# Fitting an antibody to a Streptomyces DUF1876 protein

The surface this antibody Fv covers spans several strands and a neighboring helix of a DUF1876 domain-containing protein from an unclassified Streptomyces. It is rich in charged side chains of both signs. All structures here are modelled, and every effect is inferred from a computed rating of the interface, not measured.

Target: MVEVAGWHVEIEFDEDETHTKAAALLRLRDGAELRAHGKATRDRKDPDERRIGEELAGARALTDLAEQLTAKAQGEVKELRRQ

Starting design: VH: EVQLQQSGPELVQPGASVKISCKTSGYKSTGDIMHWVKQSHGKSLEWIGGIVEYRGKASYKQSFKDKATLTVDKSSSTAYMELNSLTSEDSAVYYCATEFYDYWGQGTLVTVSA VL: DILLTQSPAILSVSPGERVSFSCRASQSVGDKFHWFQQRINGSPRLLIEYITSLHSGIPSRFSGSGSGTDFTLTINSVESEDIADYYCQQERYSKQTFGSGTKLEIK

Folding the sequences together gives this model.
């Protein structure tokens, strides 16, 4: 039997005149919910700045999430080795 | 513009508890984390913990897990931190701050009498 | 925990001078590294986020640089309103720490 598993990462943006804020949410099978964030400052005069701001803020949120996942996994390995 | 208004100063006896409030006004995204930070007199800032305001889920620095309890009341846009079993080492200014640290409360002075 | 050590503890400079604040981390930190200003009797104020990005409303005389374990905040031409304490902060792995602080004095 092949079991298909996957993650769904949701990223939301909250934007104002000068900032793009990103929040990344991941719910794991063990019920843990990881929330990560990223932010970028924009020059509101350039129409491409919104897209670039979203790319940068999103990338920063995903980097934060990856680091949280790494820390969680490392902590769980340590706990298993202790018992 | 987002503003964080904290409750006023507290003078308390050792062993007591105190509950500090932080009310948000202005626009703020649902689900943001509210951070709590301690600053002892003449010392640096120390992160206590944060709470996801939408869900009420809190995370704590290990040294504060038995000291602080973070809660939220979404209907009033107010976050709370309760400090228990107070000692003189808990005398400090306590701040709330938004998830990206771009808005801070004015601080709440807690003084634990000797 | 990641320890952030700021040096020197006190900086004394004249108006118009360039000043630099040092922050060293006990181990490598990620890009979630920020600088704050705190004037006497005030709350912390975000200056620089993500090492180099100037926060909205902060004067352009402030700048940030660094990577890994070594980070610098610079004021290109100090003004009297810059009298404050300055703190670095990191958020890697959701293990948030603040630096020891540097006091800026203007002579």
């Amino acid at each position: 039997m092949v079991e298909v598993a996957g993650w769904h990462v949701e990223i939301e943006f909250d934007e104002d005149e000068t900032h793009t804020k990103a929040a990344a949410l991941l719910r794991l099978r063990d019920g843990a919910e990881l929330r990560a964030h990223g932010k970028a400052t924009r020059d509101r005069k350039d129409p491409d700045e919104r897209r670039i701001g979203e790319e940068l803020a999103g990338a920063r949120a995903l980097t934060d999430l990856a680091e949280q996942l790494t820390a969680k996994a490392q902590g769980e390995v340590k706990e298993l080795r202790r018992q | 513009e987002v503003q964080l208004q904290q409750s006023g100063p507290e003078l308390v006896q050792p062993g007591a508890s105190v509950k500090i409030s932080c009310k948000t006004s202005g626009y703020k995204s649902t689900g943001d984390i509210m951070h709590w930070v301690k600053q002892s007199h003449g010392k640096s800032l120390e992160w206590i913990g944060g709470i996801v305001e939408y869900r009420g889920k809190a995370s704590y620095k290990q040294s504060f897990k038995d000291k602080a309890t973070l809660t939220v009341d979404k209907s009033s846009s107010t976050a709370y931190m309760e400090l228990n079993s107070l000692t003189s080492e808990d005398s400090a200014v306590y701040y709330c701050a938004t998830e990206f640290y771009d808005y801070w409360g004015q601080g709440t002075l807690v003084t634990v009498s000797a | 925990d990641i320890l952030l050590t700021q040096s020197p503890a006190i900086l004394s400079v004249s108006p118009g001078e360039r000043v630099s604040f040092s922050c060293r981390a006990s181990q490598s930190v990620g890009d979630k590294f920020h600088w704050f200003q705190q004037r006497i009797n005030g709350s912390p104020r975000l200056l620089i986020e993500y090492i180099t990005s100037l926060h909205s409303g902060i004067p352009s005389r402030f700048s940030g640089s660094g990577s890994g374990t070594d980070f610098t905040l610079t004021i290109n031409s100090v003004e009297s309103e810059d009298i404050a304490d300055y703190y670095c902060q990191q958020e890697r792995y959701s293990k948030q720490t603040f630096g020891s602080g540097t006091k800026l004095e203007i002579k």

H: and L: mark the antibody's heavy and light chains, each numbered sequentially; unprefixed residues belong to the target. The heavy chain lies over the strands around Arg35, His37 and Lys39, while the light chain reaches from there to the helix carrying Arg60, Asp64 and Glu67. Each candidate is compared with the parent, the best design so far.

## 1. CDR-H1, CDR-H3 and CDR-L3

With H:Gly31→Phe/H:Phe100→Gln/L:Tyr93→Arg, predicted affinity decreases sharply. H:Phe31 adds packing on Glu12 and Ala23, but H:Gln100 replaces a ring lying across Lys21, His37, Gly38 and Lys39, trading the Gly38 packing for a backbone hydrogen bond. L:Arg93 keeps only Ala71, and the H:Asp32 salt bridge to Arg35 disappears. Losing two aromatic surfaces may outweigh the gains.

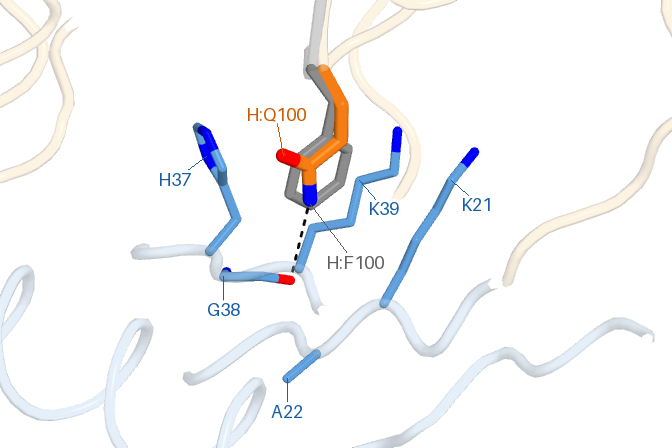
H:Phe100→Gln beside Lys21, His37 and Lys39, with the old side chain gray, the new one orange and the target blue. The close-ups each come from a single predicted structure, whose polar contacts are dashed; the discussion ignores those that don't recur across predictions.

## 2. CDR-H1, CDR-H2 and CDR-L2

H:Gly31→Met/H:Val52→Phe/L:Ser53→Asp is predicted to improve binding. H:Met31 retains the backbone hydrogen bond to Arg35 and adds packing on Ala23. H:Phe52 rests against Arg35, which valine only grazed, and L:Asp53 turns a marginal contact with Arg60 into a salt bridge. Extra surface and a matched charge plausibly offset the loss of H:Asp32's bridge to Arg35. All three mutations enter the parent.

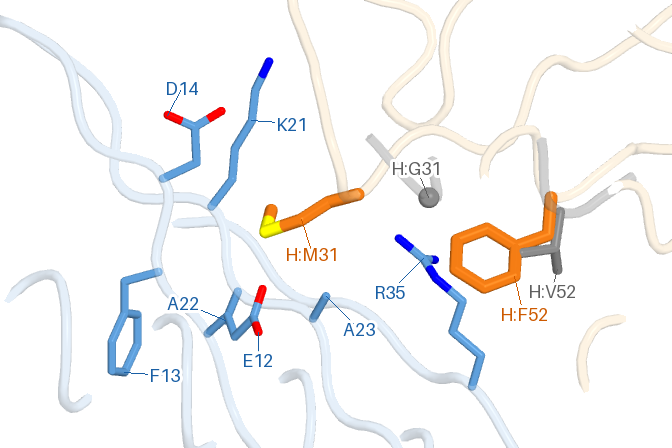
H:Gly31→Met and H:Val52→Phe near Glu12, Ala23 and Arg35.

## 3. CDR-H3 and CDR-L3

H:Glu99→Gln/L:Arg92→Tyr/L:Lys95→Val is expected to hurt. H:Gln99 still hydrogen-bonds to His37 and L:Tyr92 still packs on Glu67, but these neutral side chains give up salt bridges to Arg35 and Glu67, respectively, a likely cost. L:Lys32 also loses its hydrogen bonds to His37. Neither residue at L:95 makes a steady contact.

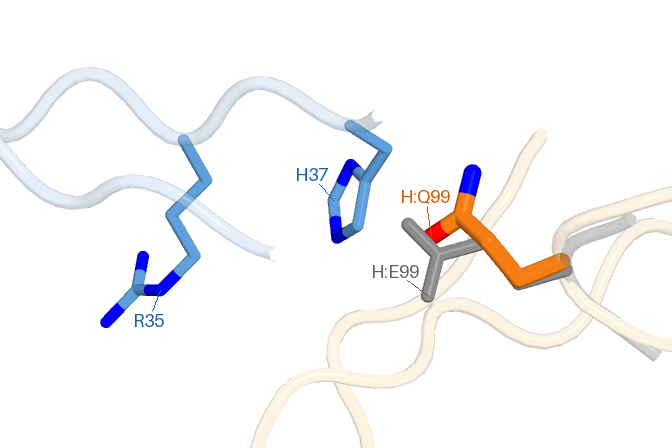
H:Glu99→Gln with Arg35 and His37.

## 4. CDR-L1 and CDR-L2

L:Asp31→Asn/L:Tyr50→Asn/L:Ser56→Val is predicted to impair binding severely. The model cannot place this candidate reliably, so its contacts are unknown. In the parent, L:Asp31 and L:Ser56 only skim the target, whereas L:Tyr50 packs on Lys39 and Arg60 and hydrogen-bonds to the Lys39 backbone. That makes the tyrosine the main suspect.

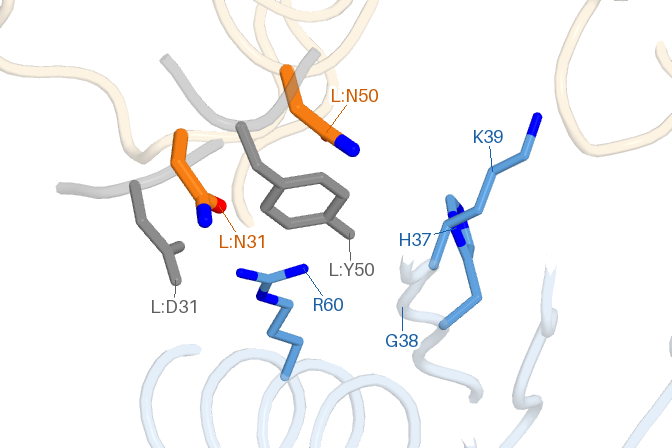
L:Tyr50→Asn and L:Asp31→Asn near Lys39 and Arg60.

## 5. CDR-H2 and CDR-L1

A large drop in predicted affinity follows H:Phe52→Tyr/H:Arg55→His/L:Lys32→Leu. H:Tyr52 preserves the Arg35 packing, while H:His55 reduces a salt bridge with Glu33 to a hydrogen bond. Leucine cannot reproduce L:Lys32's hydrogen bonds to His37 or its salt bridge to Asp64. Removing these two positive charges probably matters most.

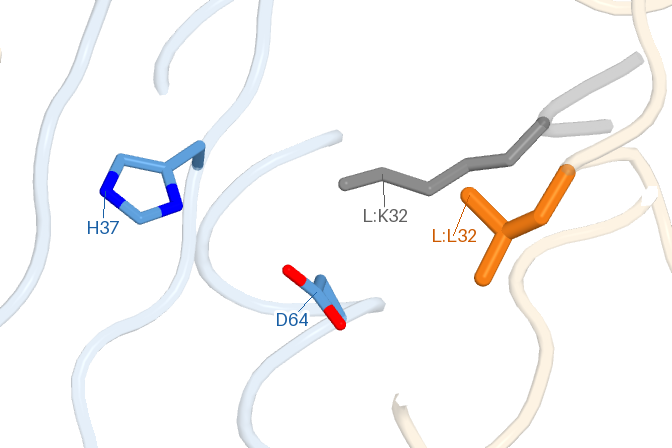
L:Lys32→Leu beside His37 and Asp64.

## 6. CDR-H2 and CDR-H3

H:Phe52→Leu/H:Arg55→Val/H:Asp102→His is predicted to weaken binding. H:Leu52 packs on Leu25 instead of Arg35, and H:Val55 hardly reaches Glu33. H:His102 offers one hydrogen bond to Lys21 where aspartate bridged both Lys21 and Lys39. The antibody shifts, and light-chain acids gain bridges to those lysines, apparently without fully compensating.

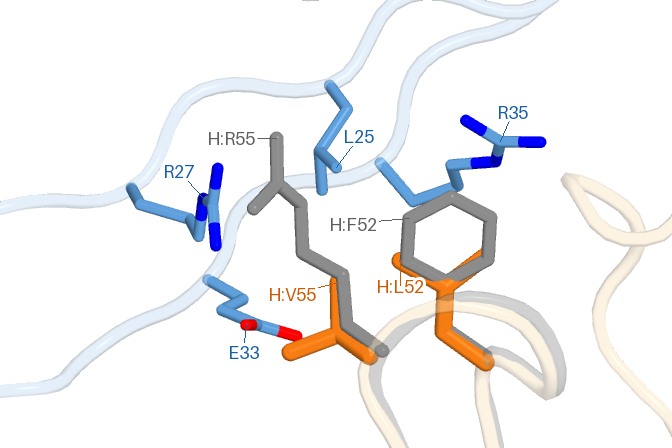
H:Phe52→Leu and H:Arg55→Val near Leu25, Glu33 and Arg35, with the old binder superposed on the new pose.

## 7. CDR-H3, CDR-L2 and L3

Predicted affinity decreases with H:Glu99→Gln/L:Asp53→Glu/L:Tyr93→Ser. L:Glu53 maintains the Arg60 salt bridge, but H:Gln99 forfeits the one to Arg35, which also loses contacts with H:Met31 and H:Ile33. L:Ser93 exchanges packing on Glu67 and Ala71 for a hydrogen bond to the Glu67 backbone. The looser hold around Arg35 may explain the decline.

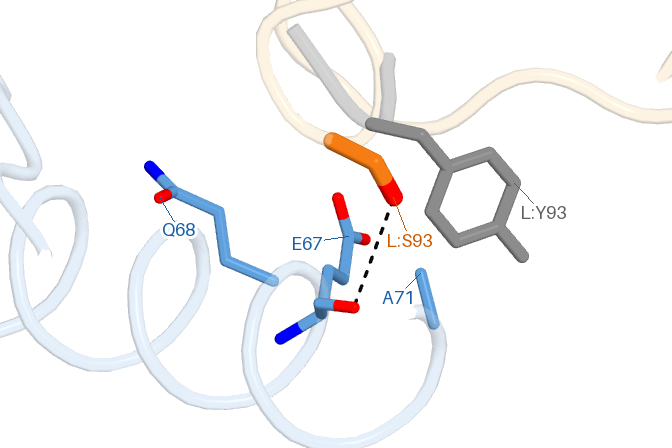
L:Tyr93→Ser against Glu67, Gln68 and Ala71.

## 8. CDR-H1

H:Asp32→Tyr/H:Ile33→Asn/H:Met34→Ile is predicted to strengthen binding. Where aspartate merely brushed Arg35, H:Tyr32 packs on Asp14, Lys21 and His37 and hydrogen-bonds to Asp14, a job suited to a ring with a polar tip. H:Asn33 gives up the Arg35 packing, and H:34 stays out of contact.

Nearby, H:Lys28 gains a salt bridge to Asp14, H:Met31 moves its backbone hydrogen bond from Arg35 to His37, and H:Glu99 loses its Arg35 bridge. The tyrosine looks like the main contributor, though it is not tested alone. This candidate becomes the parent.

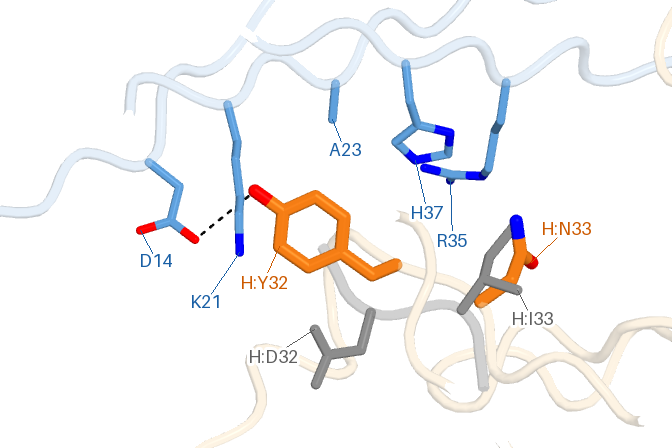
H:Asp32→Tyr and H:Ile33→Asn among Asp14, Lys21, Arg35 and His37.

## 9. CDR-H1 and CDR-L2

H:Met31→Asn/H:Tyr32→Lys/L:Tyr50→Glu is predicted to be strongly deleterious. H:Asn31 keeps Glu12 but lets go of Asp14, Ala23 and His37. H:Lys32 finds no lasting partner, and L:Glu50 scarcely meets Lys39 as the pose shifts. Complementary charge seems a poor substitute for tyrosine packing here.

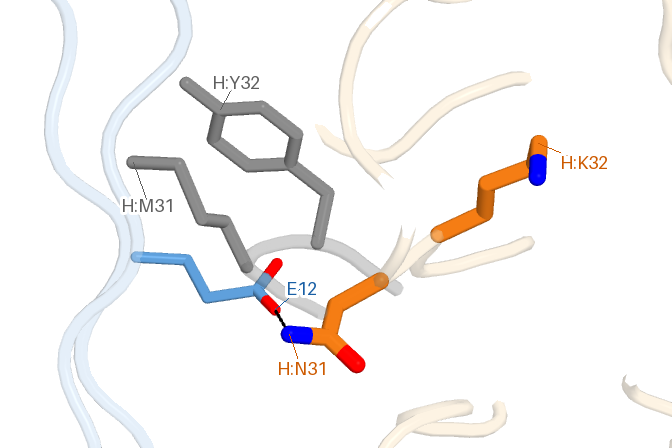
H:Met31→Asn and H:Tyr32→Lys with Glu12, the old binder overlaid on the new pose.

## 10. CDR-H3, CDR-L2 and CDR-L3

H:Glu99→Gln/L:His55→Asp/L:Tyr93→Ser is predicted to be neutral, so the parent stays. H:Gln99 keeps the His37 contacts, and L:Ser93 again trades packing for hydrogen bonding at Glu67. Both appeared in candidate 7, but this parent has no H:Glu99 salt bridge to lose. L:Asp55 also adds a hydrogen bond to His19 and a bridge to Lys39. Either difference could explain the milder result.

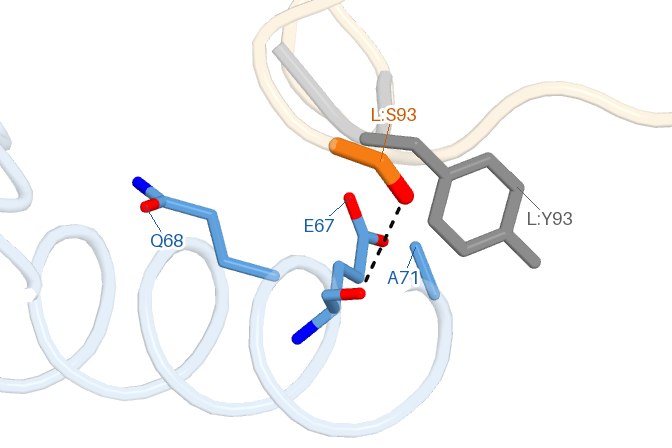
L:Tyr93→Ser alongside Glu67, Gln68 and Ala71.

## 11. CDR-H1, CDR-H3 and CDR-L2

H:Tyr32→Arg/H:Asp102→Tyr/L:Asp53→Gln is expected to hurt badly. No dependable complex emerges, so only the parent offers clues. The mutations remove the ring at Asp14 and the acids paired with Lys21, Lys39 and Arg60, while adding positive charge to a binder facing those basic residues.

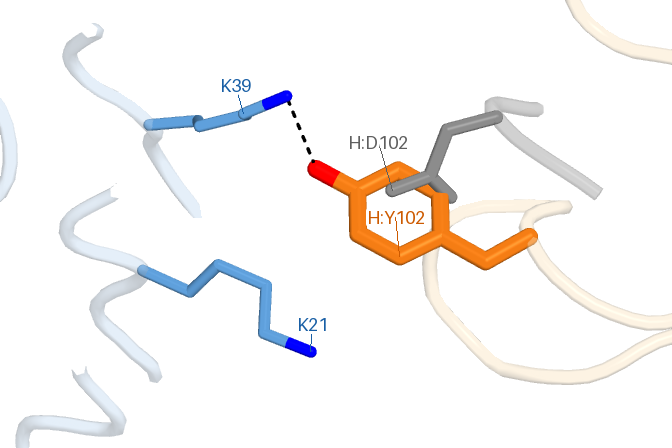
H:Asp102→Tyr near Lys21 and Lys39.

## 12. CDR-L2

Predicted affinity falls steeply for L:Tyr50→Asn/L:Leu54→Ser/L:Ser56→Pro. L:Asn50 only grazes Lys39, and L:Ser54 loses a faint touch on Thr41, although L:Pro56 gains packing on His19. The antibody shifts, and H:Lys28 parts from Asp14. As in candidate 4, asparagine seems too small to replace the tyrosine.

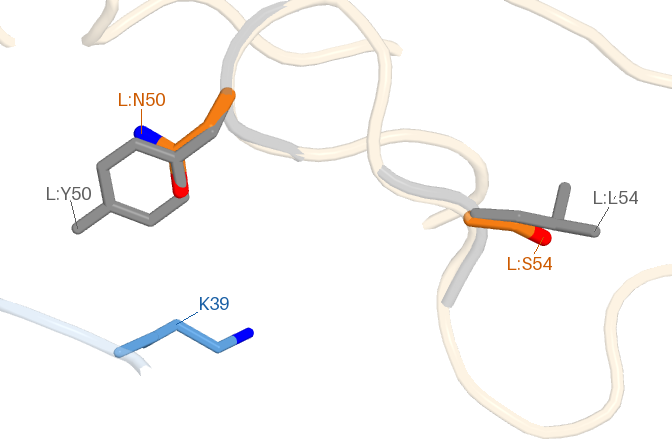
L:Tyr50→Asn and L:Leu54→Ser with Lys39, the old binder aligned to the new pose.

## 13. CDR-H1, light framework and CDR-L3

H:Tyr32→Asp/L:Glu49→Ile/L:Tyr93→Phe is predicted to weaken binding greatly. Restoring aspartate at H:32 removes the tyrosine's contacts, and the H:Lys28 bridge to Asp14 goes too. In the framework, L:Ile49 packs on Lys39 and Thr41 but cannot form glutamate's salt bridge. L:Phe93 preserves the helix packing, which points toward the other two mutations.

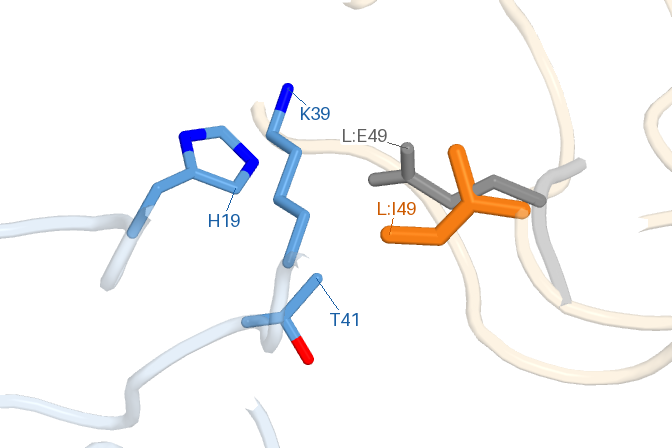
L:Glu49→Ile beside His19, Lys39 and Thr41.

## 14. CDR-H1, CDR-H2 and CDR-L3

H:Tyr32→Leu/H:Lys57→Arg/L:Tyr93→Arg is predicted to impair binding substantially. H:Arg57 gains a salt bridge to Glu33, and L:Arg93 keeps the helix packing while adding a hydrogen bond to Gln74. However, H:Leu32 makes no stable contact, and H:Met31 loses Glu12 and His37. Hydrophobicity alone appears insufficient at H:32.

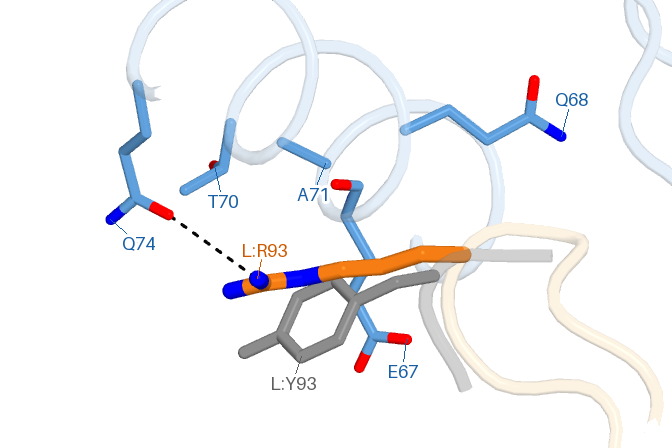
L:Tyr93→Arg near Glu67, Ala71 and Gln74.

## 15. CDR-H1, CDR-H3 and CDR-L1

With H:Met31→Phe/H:Glu99→Gln/L:Lys32→Asn, predicted affinity decreases markedly. The placement is too uncertain to read contacts from. Since candidate 10 accommodates H:Gln99, suspicion falls on the loss of L:Lys32's bridge to Asp64, or on a rigid ring replacing flexible methionine against Glu12, Asp14 and Ala23.

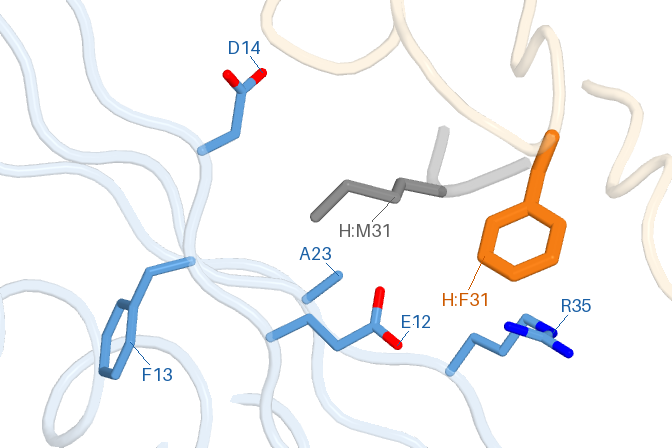
H:Met31→Phe near Glu12, Asp14 and Ala23, with the variant superposed on the parent's pose.

## 16. The light-chain CDRs

L:Lys32→Arg/L:Tyr50→Asp/L:Tyr93→Arg is predicted to be highly deleterious. Again the model settles on no trustworthy arrangement. Arginine preserves the charge at L:32 but may fit differently between His37 and Asp64, and the ring at L:93 leaves the helix. L:Asp50 removes the ring against Lys39 and Arg60, a loss shared with candidates 4, 9 and 12.

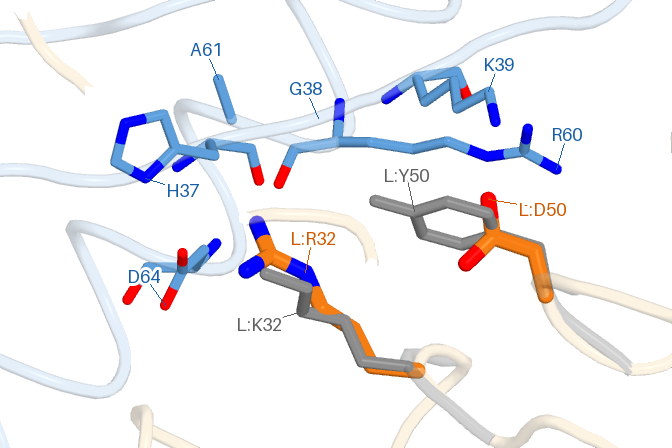
L:Lys32→Arg and L:Tyr50→Asp near His37, Lys39, Arg60 and Asp64, with the variant overlaid on the parent's pose.

## What the target favors

Candidate 8 is the best design overall, with a confidently modelled interface and higher predicted affinity than the start. It carries H:Gly31→Met/H:Asp32→Tyr/H:Ile33→Asn/H:Met34→Ile/H:Val52→Phe/L:Ser53→Asp.

Final design: VH: EVQLQQSGPELVQPGASVKISCKTSGYKSTMYNIHWVKQSHGKSLEWIGGIFEYRGKASYKQSFKDKATLTVDKSSSTAYMELNSLTSEDSAVYYCATEFYDYWGQGTLVTVSA VL: DILLTQSPAILSVSPGERVSFSCRASQSVGDKFHWFQQRINGSPRLLIEYITDLHSGIPSRFSGSGSGTDFTLTINSVESEDIADYYCQQERYSKQTFGSGTKLEIK

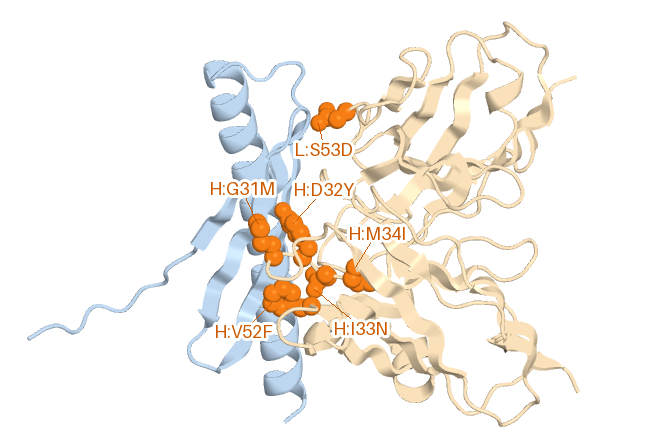
The final complex, with the target pale blue, the binder pale orange and side chains that differ from the start as orange spheres.

The predictions favor aromatic rings on the strands: H:Tyr32 against Asp14, Lys21 and His37, H:Phe100 across His37 to Lys39, H:Phe52 on Arg35, and L:Tyr50 reaching from Lys39 to Arg60. Flexible H:Met31 adds packing beside them.

Around these, they favor matched charges. H:Asp102, L:Glu49 and L:Asp53 meet the basic patch of Lys21, Lys39 and Arg60, while H:Lys28, H:Arg55, L:Lys32 and L:Arg92 pair with Asp14, Glu33, Asp64 and Glu67, respectively. H:99 and L:93 appear more tolerant, at least alongside L:Asp55.

Because mutations come in groups, these assignments remain inferences. The predictions argue most consistently against replacing H:Tyr32, L:Tyr50 or L:Lys32, and against giving up central packing or established salt bridges for new contacts at the rim.